Interviewer: The target is an SHSP domain-containing protein from Acidobacteriota: MPVNRRLRPSQRLWCPAADVYRTNDGWIVKVDLAGVNAEDIEVSLSDRTLVISGVRRDASCGEGVTTYRLEITYSRFEKAIRFPCNIEDAHLARDYRDGLLILHLRRSNTEDCD

The starting minibinder is: QNLSKFNALNFRLYARFTLDARDNGGEIDYLEVLQQVREHLGDEWTPEEQQQLEQYIQYAQEEPEEFQRFMQQLMQRTAPRVRRVR

The two are predicted to dock like this:
Amino acid sequence: MPVNRRLRPSQRLWCPAADVYRTNDGWIVKVDLAGVNAEDIEVSLSDRTLVISGVRRDASCGEGVTTYRLEITYSRFEKAIRFPCNIEDAHLARDYRDGLLILHLRRSNTEDCD
Amino acid sequence: QNLSKFNALNFRLYARFTLDARDNGGEIDYLEVLQQVREHLGDEWTPEEQQQLEQYIQYAQEEPEEFQRFMQQLMQRTAPRVRRVR
């Protein structure tokens, strides 16, 4: 019997918090992805927009427990950041530690800024 | 349609549709995803981009088959402009 595993219409999308810093040659982006596995993080960019996306999976203890309070969102996530400068060709380095994603975007040319 | 004017919106939609397809065996519920994007619009979107998203949603509701073809074509035109970094 085939199973269609579509996401439910009411399933909430989590939008992680992020900080953005301007540096001499680009940007640093810090994204709070507590509980996300590194292999479930996708980083993509086009023109002036950076998107951090993926899924936060529930490490449920589903056997022998009943729910009392659920506040953490375990779902797909997306964070979009638009820059005043074109970042499409930026050199991107990423570091993921302790649930914090650090992205360095480095450009030598800032003349495409608004 | 002015695709260059809405490049950021279309890129974000592309990224989200790709994620949804991954979770659903390649099937995409375009309207459902558009509504989820609308709920999570941030300040980085211009008012015009937000209005365009609303127009996409209205189109999807009024003419679902035509919207399906339209959105598939739009995503095909968007895909080459996306750089992915692991």

Designer: All structures and binding effects here are computed, and only experiments could confirm them.

Interviewer: The binder's Asp20 forms a salt bridge with target Arg76, and its Gln36 grazes target Arg8 and Gln11. What do D20Y and Q36E do?

Designer: They are predicted to be deleterious, so the start remains the incumbent, our best design so far. The variant cannot be placed reliably, leaving the cause unclear.

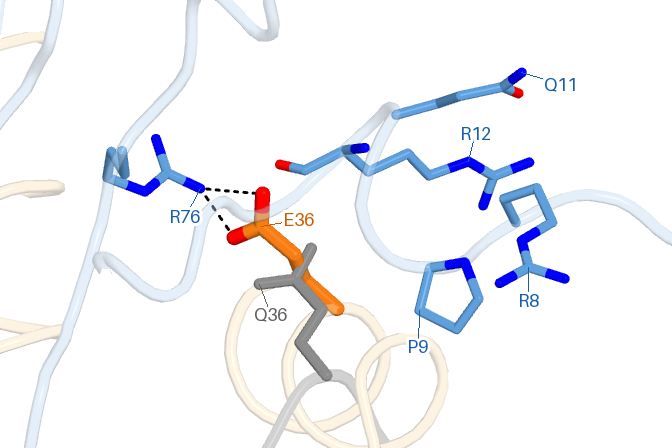
Q36E is shown near target Arg8, Gln11 and Arg76, with the old side chain gray, the new orange and the target blue. These views use one predicted model apiece and draw its polar contacts as dashes; only those that persist from model to model count as bonds in the text.

Interviewer: And E27Q with H40N? Glu27 has no lasting contact; His40 rests against target Leu13 and hydrogen-bonds to its backbone.

Designer: The predicted effect is neutral, and the incumbent stays. Asn40 keeps the packing without the hydrogen bond, suggesting that bond is dispensable.

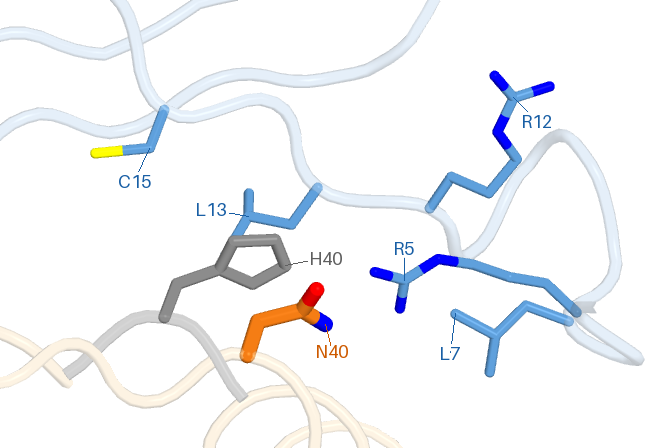
H40N is shown beside target Arg12, Leu13 and Cys15.

Interviewer: What about E32W and V85L? Glu32 brushes target Arg8. Val85, in the binder's strand, pairs backbones with target Val43 and touches target Leu92.

Designer: This variant is far less likely to bind, by the model. No dependable pose emerges, so neither mutation can be singled out.

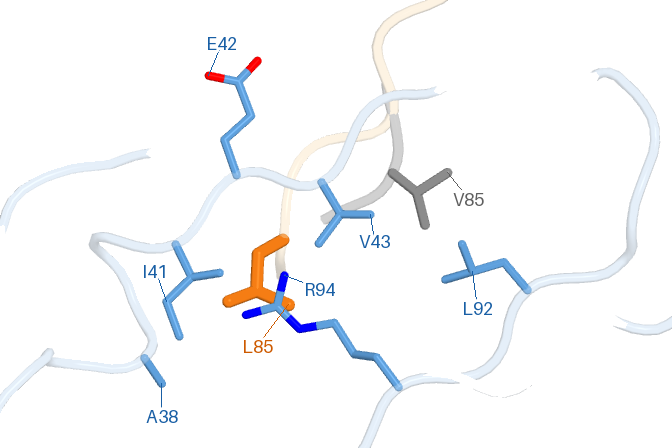
V85L is overlaid on the earlier pose near target Val43 and Leu92.

Interviewer: Q1K and E27N change two loop residues without stable target contacts. What happens?

Designer: The ranking is essentially unchanged, and neither is kept. The replacements also make no lasting contact.

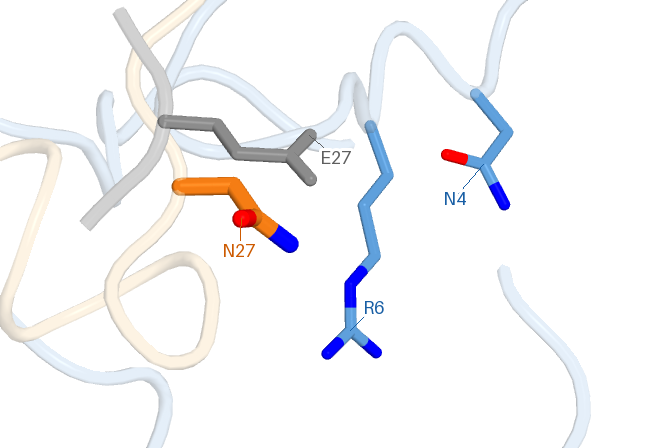
E27N is shown with target Asn4 and Arg6.

Interviewer: How about R16L with H40D? Both old residues touch target Leu13, and Arg16, in the first helix, lies near target Arg76.

Designer: The modelled interface improves greatly, making this the incumbent. Leu16 lies against target Leu13 and Glu78; Asp40 keeps the Leu13 contacts and adds target Arg12. Removing a positive charge and adding a negative one probably suits this arginine-rich patch, though their contributions cannot be separated.

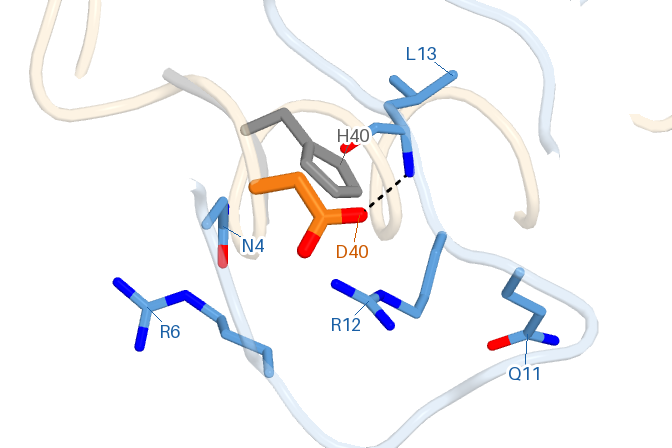
H40D is shown near target Arg12 and Leu13, with the old binder overlaid on the new pose.

Interviewer: Now D20Y comes with E39I. Asp20 still bridges to target Arg76, while Glu39 has no steady partner.

Designer: The pair is predicted to be beneficial, and both carry forward. Tyr20 packs against target Leu13 and Arg76, while Ile39 stays free. Aromatic packing may more than repay the lost salt bridge.

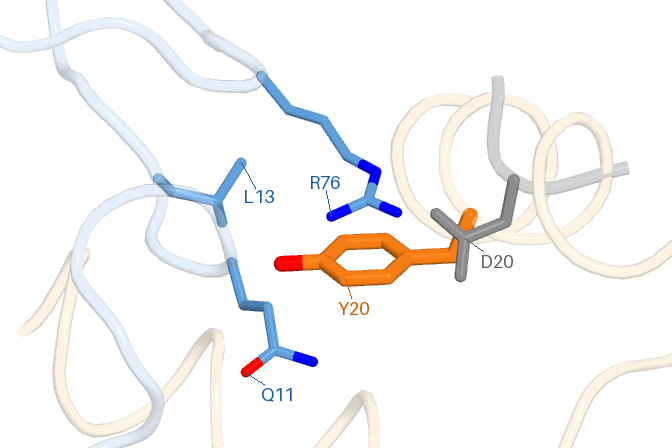
D20Y is shown with target Gln11, Leu13 and Arg76.

Interviewer: What of D23L and L41W? Asp23 forms a salt bridge with target Arg76, and loop residue Leu41 touches target Leu13 and Cys15.

Designer: The variant ranks far below the incumbent. Leu23 meets target Val55 and Arg76 without a charge pair, and Trp41 loses the loop's packing. Either loss could matter.

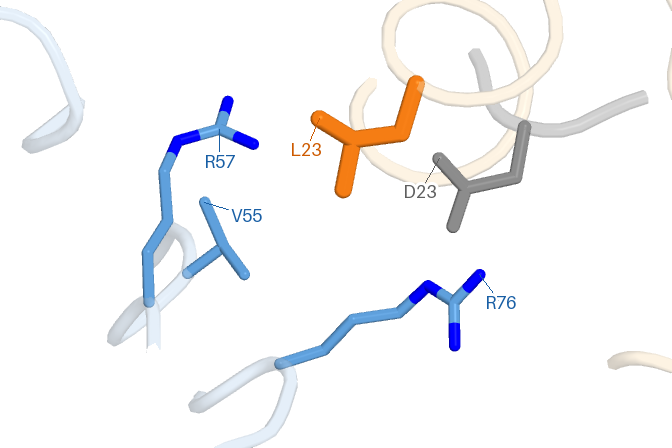
D23L is shown with target Val55, Arg57 and Arg76.

Interviewer: And A8L, V82L and R86E? The old residues only skim the target, at Thr49, Ser44 through Ser46, and Arg94 respectively.

Designer: A much weaker binder is expected. Leu8 reaches target Thr49 and Arg82, but binder Phe11 loses target Ser44, Leu45 and Thr49. The larger Leu8 may displace it; the other replacements remain peripheral.

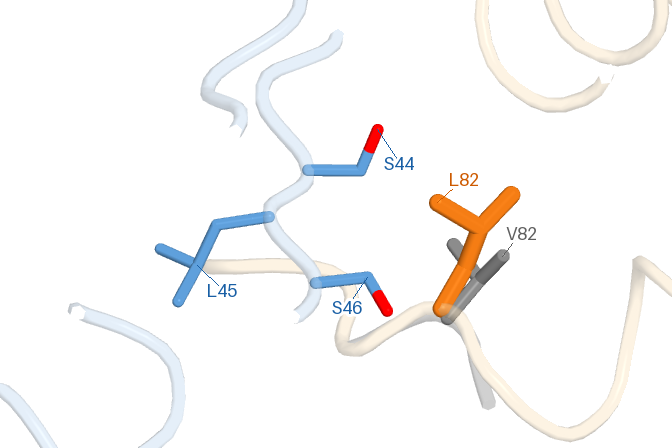
V82L is shown beside target Ser44, Leu45 and Ser46.

Interviewer: What about Y20Q with R83Y? Tyr20 touches target Leu13 and Arg76. Arg83 pairs backbones with target Leu45 and hydrogen-bonds to the backbone of target Glu88 and Ala90.

Designer: The modelled interface deteriorates sharply. The pose shifts, with Tyr83 taking over Val85's pairing to target Val43, and Gln20 retains only target Arg76. Arginine's hydrogen bonds may help hold the strand in register.

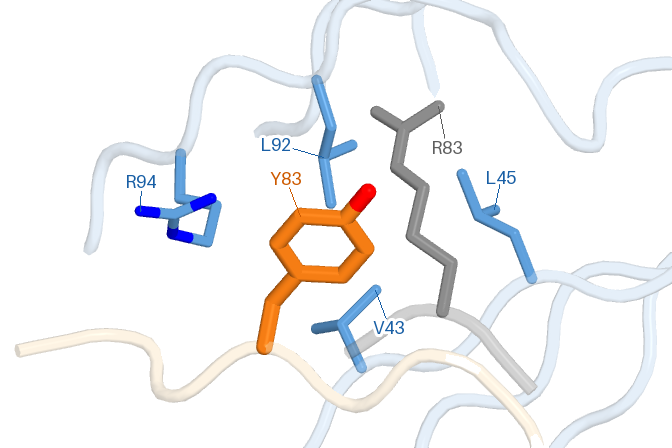
R83Y is shown near target Val43, Leu45 and Leu92, with the old binder overlaid on the new pose.

Interviewer: Suppose Y20Q comes with R22N instead, where Arg22 forms a salt bridge with target Glu42?

Designer: That ranks lower than the incumbent. Gln20 hardly reaches target Arg76, Asn22 has no partner, and binder Asp23 loses its salt bridge. The first helix probably loses some grip.

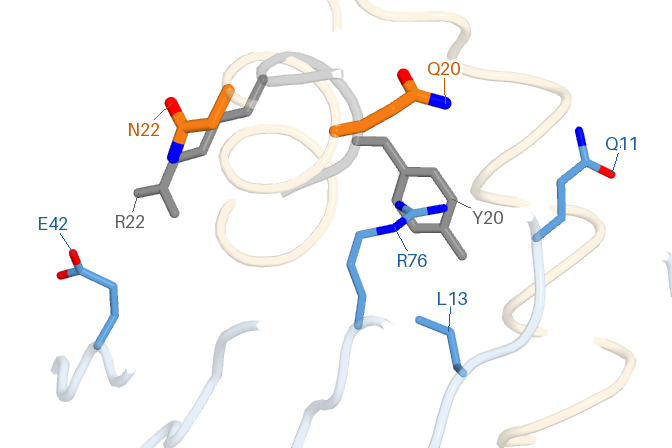
Y20Q and R22N are shown with target Leu13, Glu42 and Arg76.

Interviewer: And V85D with R86Q? Val85 pairs with target Val43 and nestles between it and Leu92; Arg86 grazes target Arg94.

Designer: They are predicted to be strongly deleterious. The pose moves, both residues disengage, and binder Arg83 loses its backbone pairing. Aspartate's charge likely suits this hydrophobic site poorly.

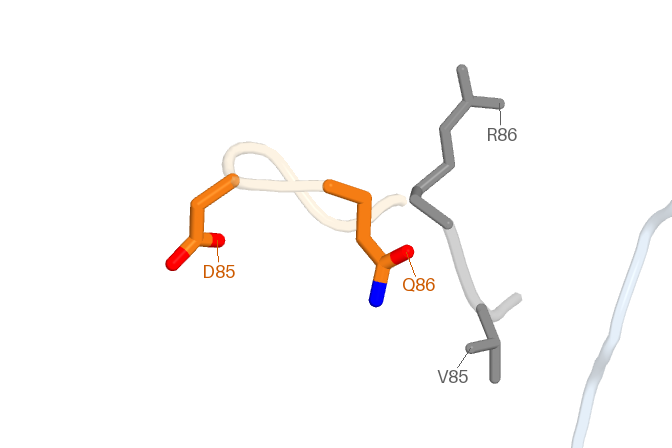
V85D and R86Q are shown with the old binder overlaid on the new pose and no target residue close enough to draw.

Interviewer: What do D23E, I39Y and D43G do? Asp23 bridges to target Arg76; Ile39 and Asp43 lack steady contacts.

Designer: This variant is expected to be a stronger binder and becomes the incumbent. Glu23 bridges to target Arg57, Tyr39 meets target Leu7, and Gly43 brushes target Cys15. Longer reach at 23 and 39 may outweigh contacts lost elsewhere, though no mutation is isolated.

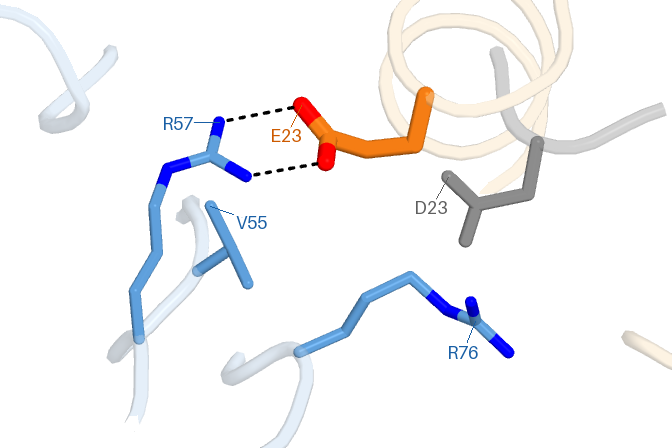
D23E is shown with target Val55, Arg57 and Arg76.

Interviewer: How about L16R and E23S? Leu16 touches target Leu13 and Glu78, and Glu23 holds that new salt bridge.

Designer: Binding becomes far less likely, by the model. Arg16 gains a salt bridge to target Glu78, but Ser23 loses the one to target Arg57. Added positive charge may also be unwelcome among the target's arginines.

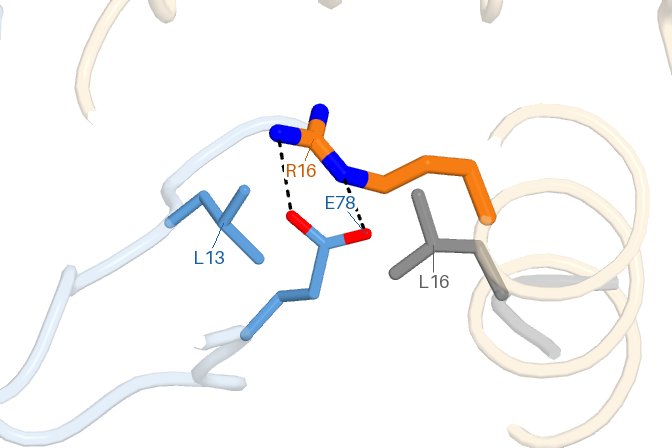
L16R is shown with target Leu13 and Glu78.

Interviewer: And R22L with R81H? Arg22 pairs with target Glu42, while Arg81's backbone hydrogen-bonds to target Ser46.

Designer: The variant ranks much lower. His81 preserves the backbone bond, but Leu22 has no stable contact, so the missing salt bridge is a plausible cause.

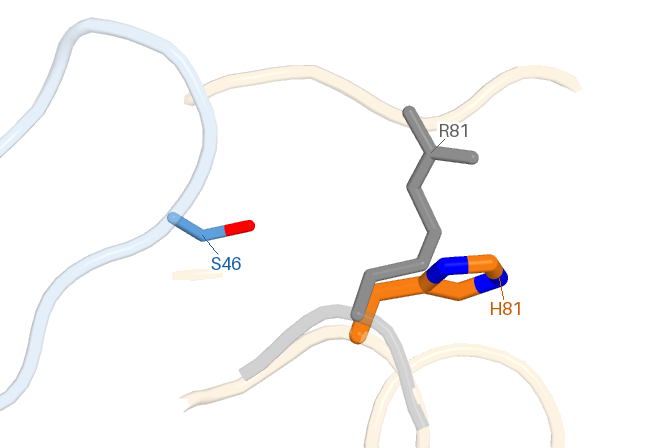
R81H is shown beside target Ser46.

Interviewer: What about D40L, R83Y and V85R? Asp40 touches target Leu13 near the like-charged target Glu78; Arg83 and Val85 pair with the target's strand.

Designer: The modelled interface deteriorates badly. Leu40 touches target Leu13 and Cys15, but Tyr83 merely rests on target Val43 and Arg85 comes away. Lost strand pairing probably dominates.

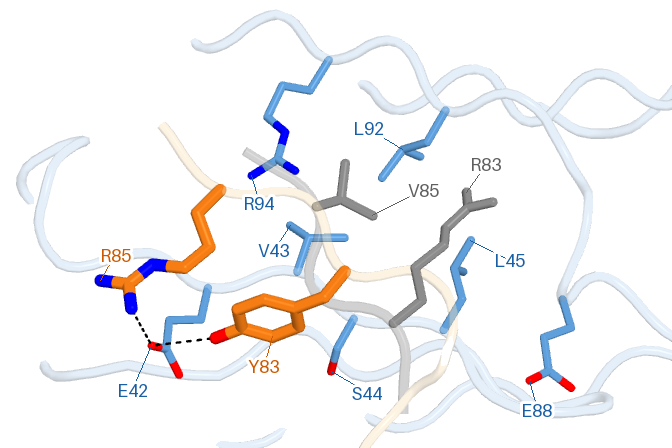
R83Y and V85R are shown with target Val43, Leu45 and Leu92.

Interviewer: Consider E23D and M75F. Glu23 bridges to target Arg57, and Met75, in the fourth helix, has no lasting target contact.

Designer: The prediction is strongly deleterious. Asp23 keeps the bridge and Phe75 stays off the target, yet binder Val85 loses target Val43. The mutated residues' contacts do not explain this.

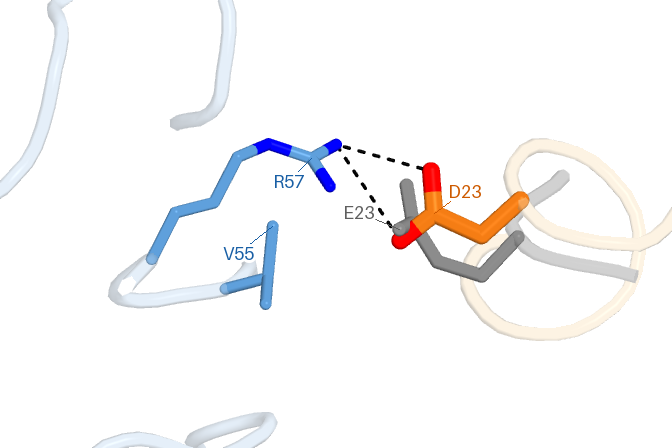
E23D is shown with target Val55 and Arg57.

Interviewer: And R22N, D40L and V85Y? The old residues engage target Glu42, Leu13, and Val43 with Leu92, respectively.

Designer: This is expected to bind much more weakly. Leu40 keeps target Leu13, and Tyr85 stays paired but loses a backbone bond to target Arg94. Asn22 gives up the salt bridge, which may contribute alongside tyrosine's bulk.

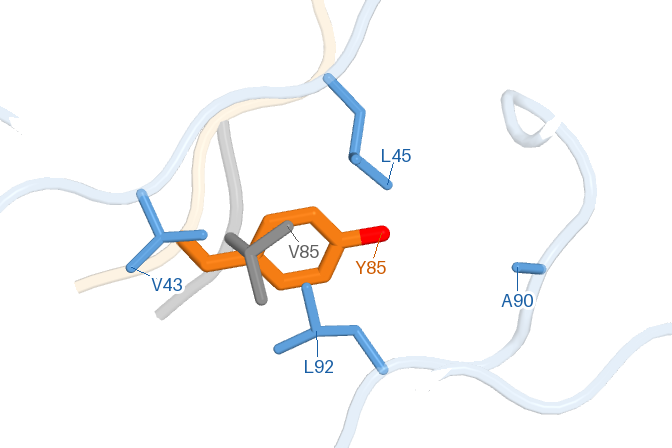
V85Y is shown with target Val43, Leu45 and Leu92.

Interviewer: What of Y20D with Q36E? Tyr20 now only grazes target Arg76, while Gln36 hydrogen-bonds to it and to the backbone of target Gln11 and Arg12.

Designer: Together they are predicted to be neutral, so the incumbent stands. Both acids form salt bridges with target Arg76, perhaps offsetting the lost backbone bonds.

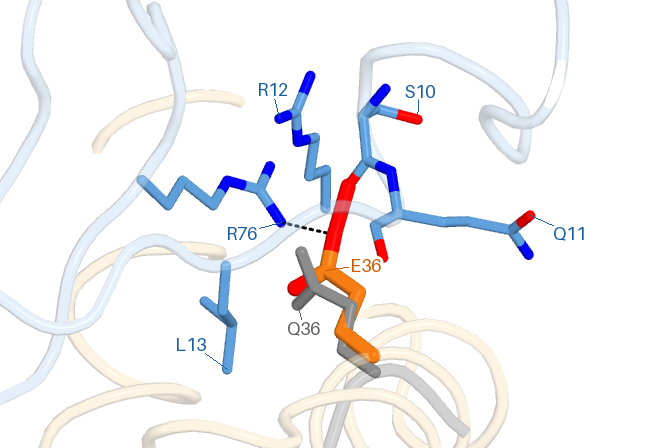
Q36E is shown with target Gln11, Arg12 and Arg76.

Interviewer: And Y20E with R83W? Tyr20 skims target Arg76, and Arg83 holds target Leu45, Glu88 and Ala90.

Designer: It ranks far lower. Glu20 bridges to target Arg76, but the pose shifts and Trp83 pairs with target Val43. As with tyrosine, an aromatic residue here seems to upset the strand's alignment.

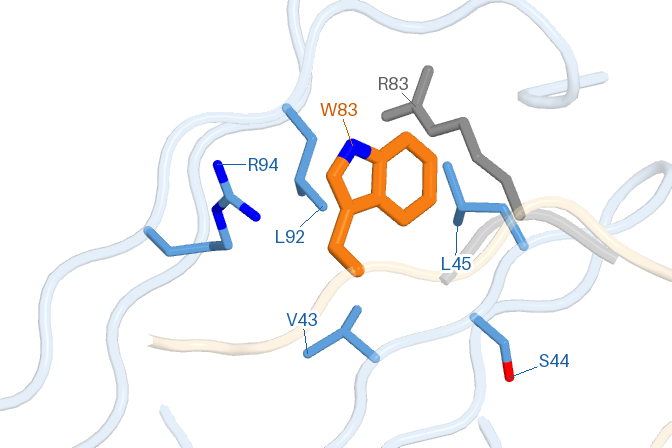
R83W is shown near target Val43, Leu45 and Leu92, with the old binder overlaid on the new pose.

Interviewer: Which design comes out best overall?

Designer: The one carrying R16L, D20Y, D23E, E39Y, H40D and D43G, which is expected to bind far more strongly than the start: QNLSKFNALNFRLYALFTLYARENGGEIDYLEVLQQVRYDLGGEWTPEEQQQLEQYIQYAQEEPEEFQRFMQQLMQRTAPRVRRVR

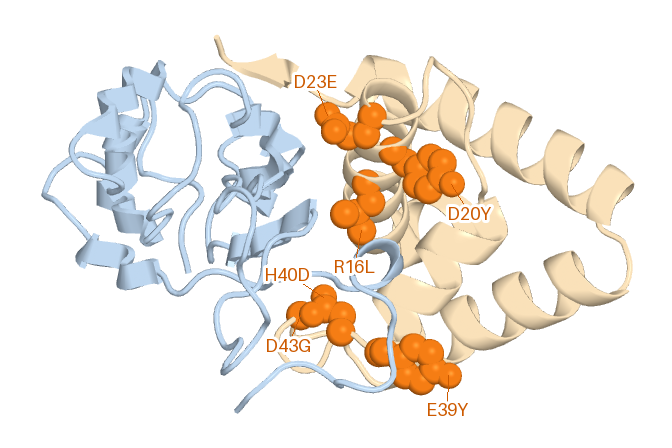
The final complex shows the target in pale blue, the binder in pale orange and side chains changed from the start as orange spheres.

Interviewer: So what does this target want from a binder?

Designer: The predictions favor a strand paired with target Val43 and Leu45, with arginine at binder position 83 to hydrogen-bond to the nearby loop and compact, hydrophobic valine at 85. In the first helix, they favor Phe11 lying across the target's strands, leucine at 16, Arg12 and Arg22 opposite target Glu78 and Glu42, and an acid at 23, preferably glutamate, opposite target Arg57. Binder Tyr39 and Asp40 cover target Leu7 and Leu13, while positions 20 and 36 accept either tyrosine with glutamine or aspartate with glutamate.

They disfavor aromatics at 83, charge or extra bulk at 85, arginine at 16, crowding near Phe11, and losing the salt bridges at 22 and 23. Every variant combines mutations, so each of these preferences remains an inference.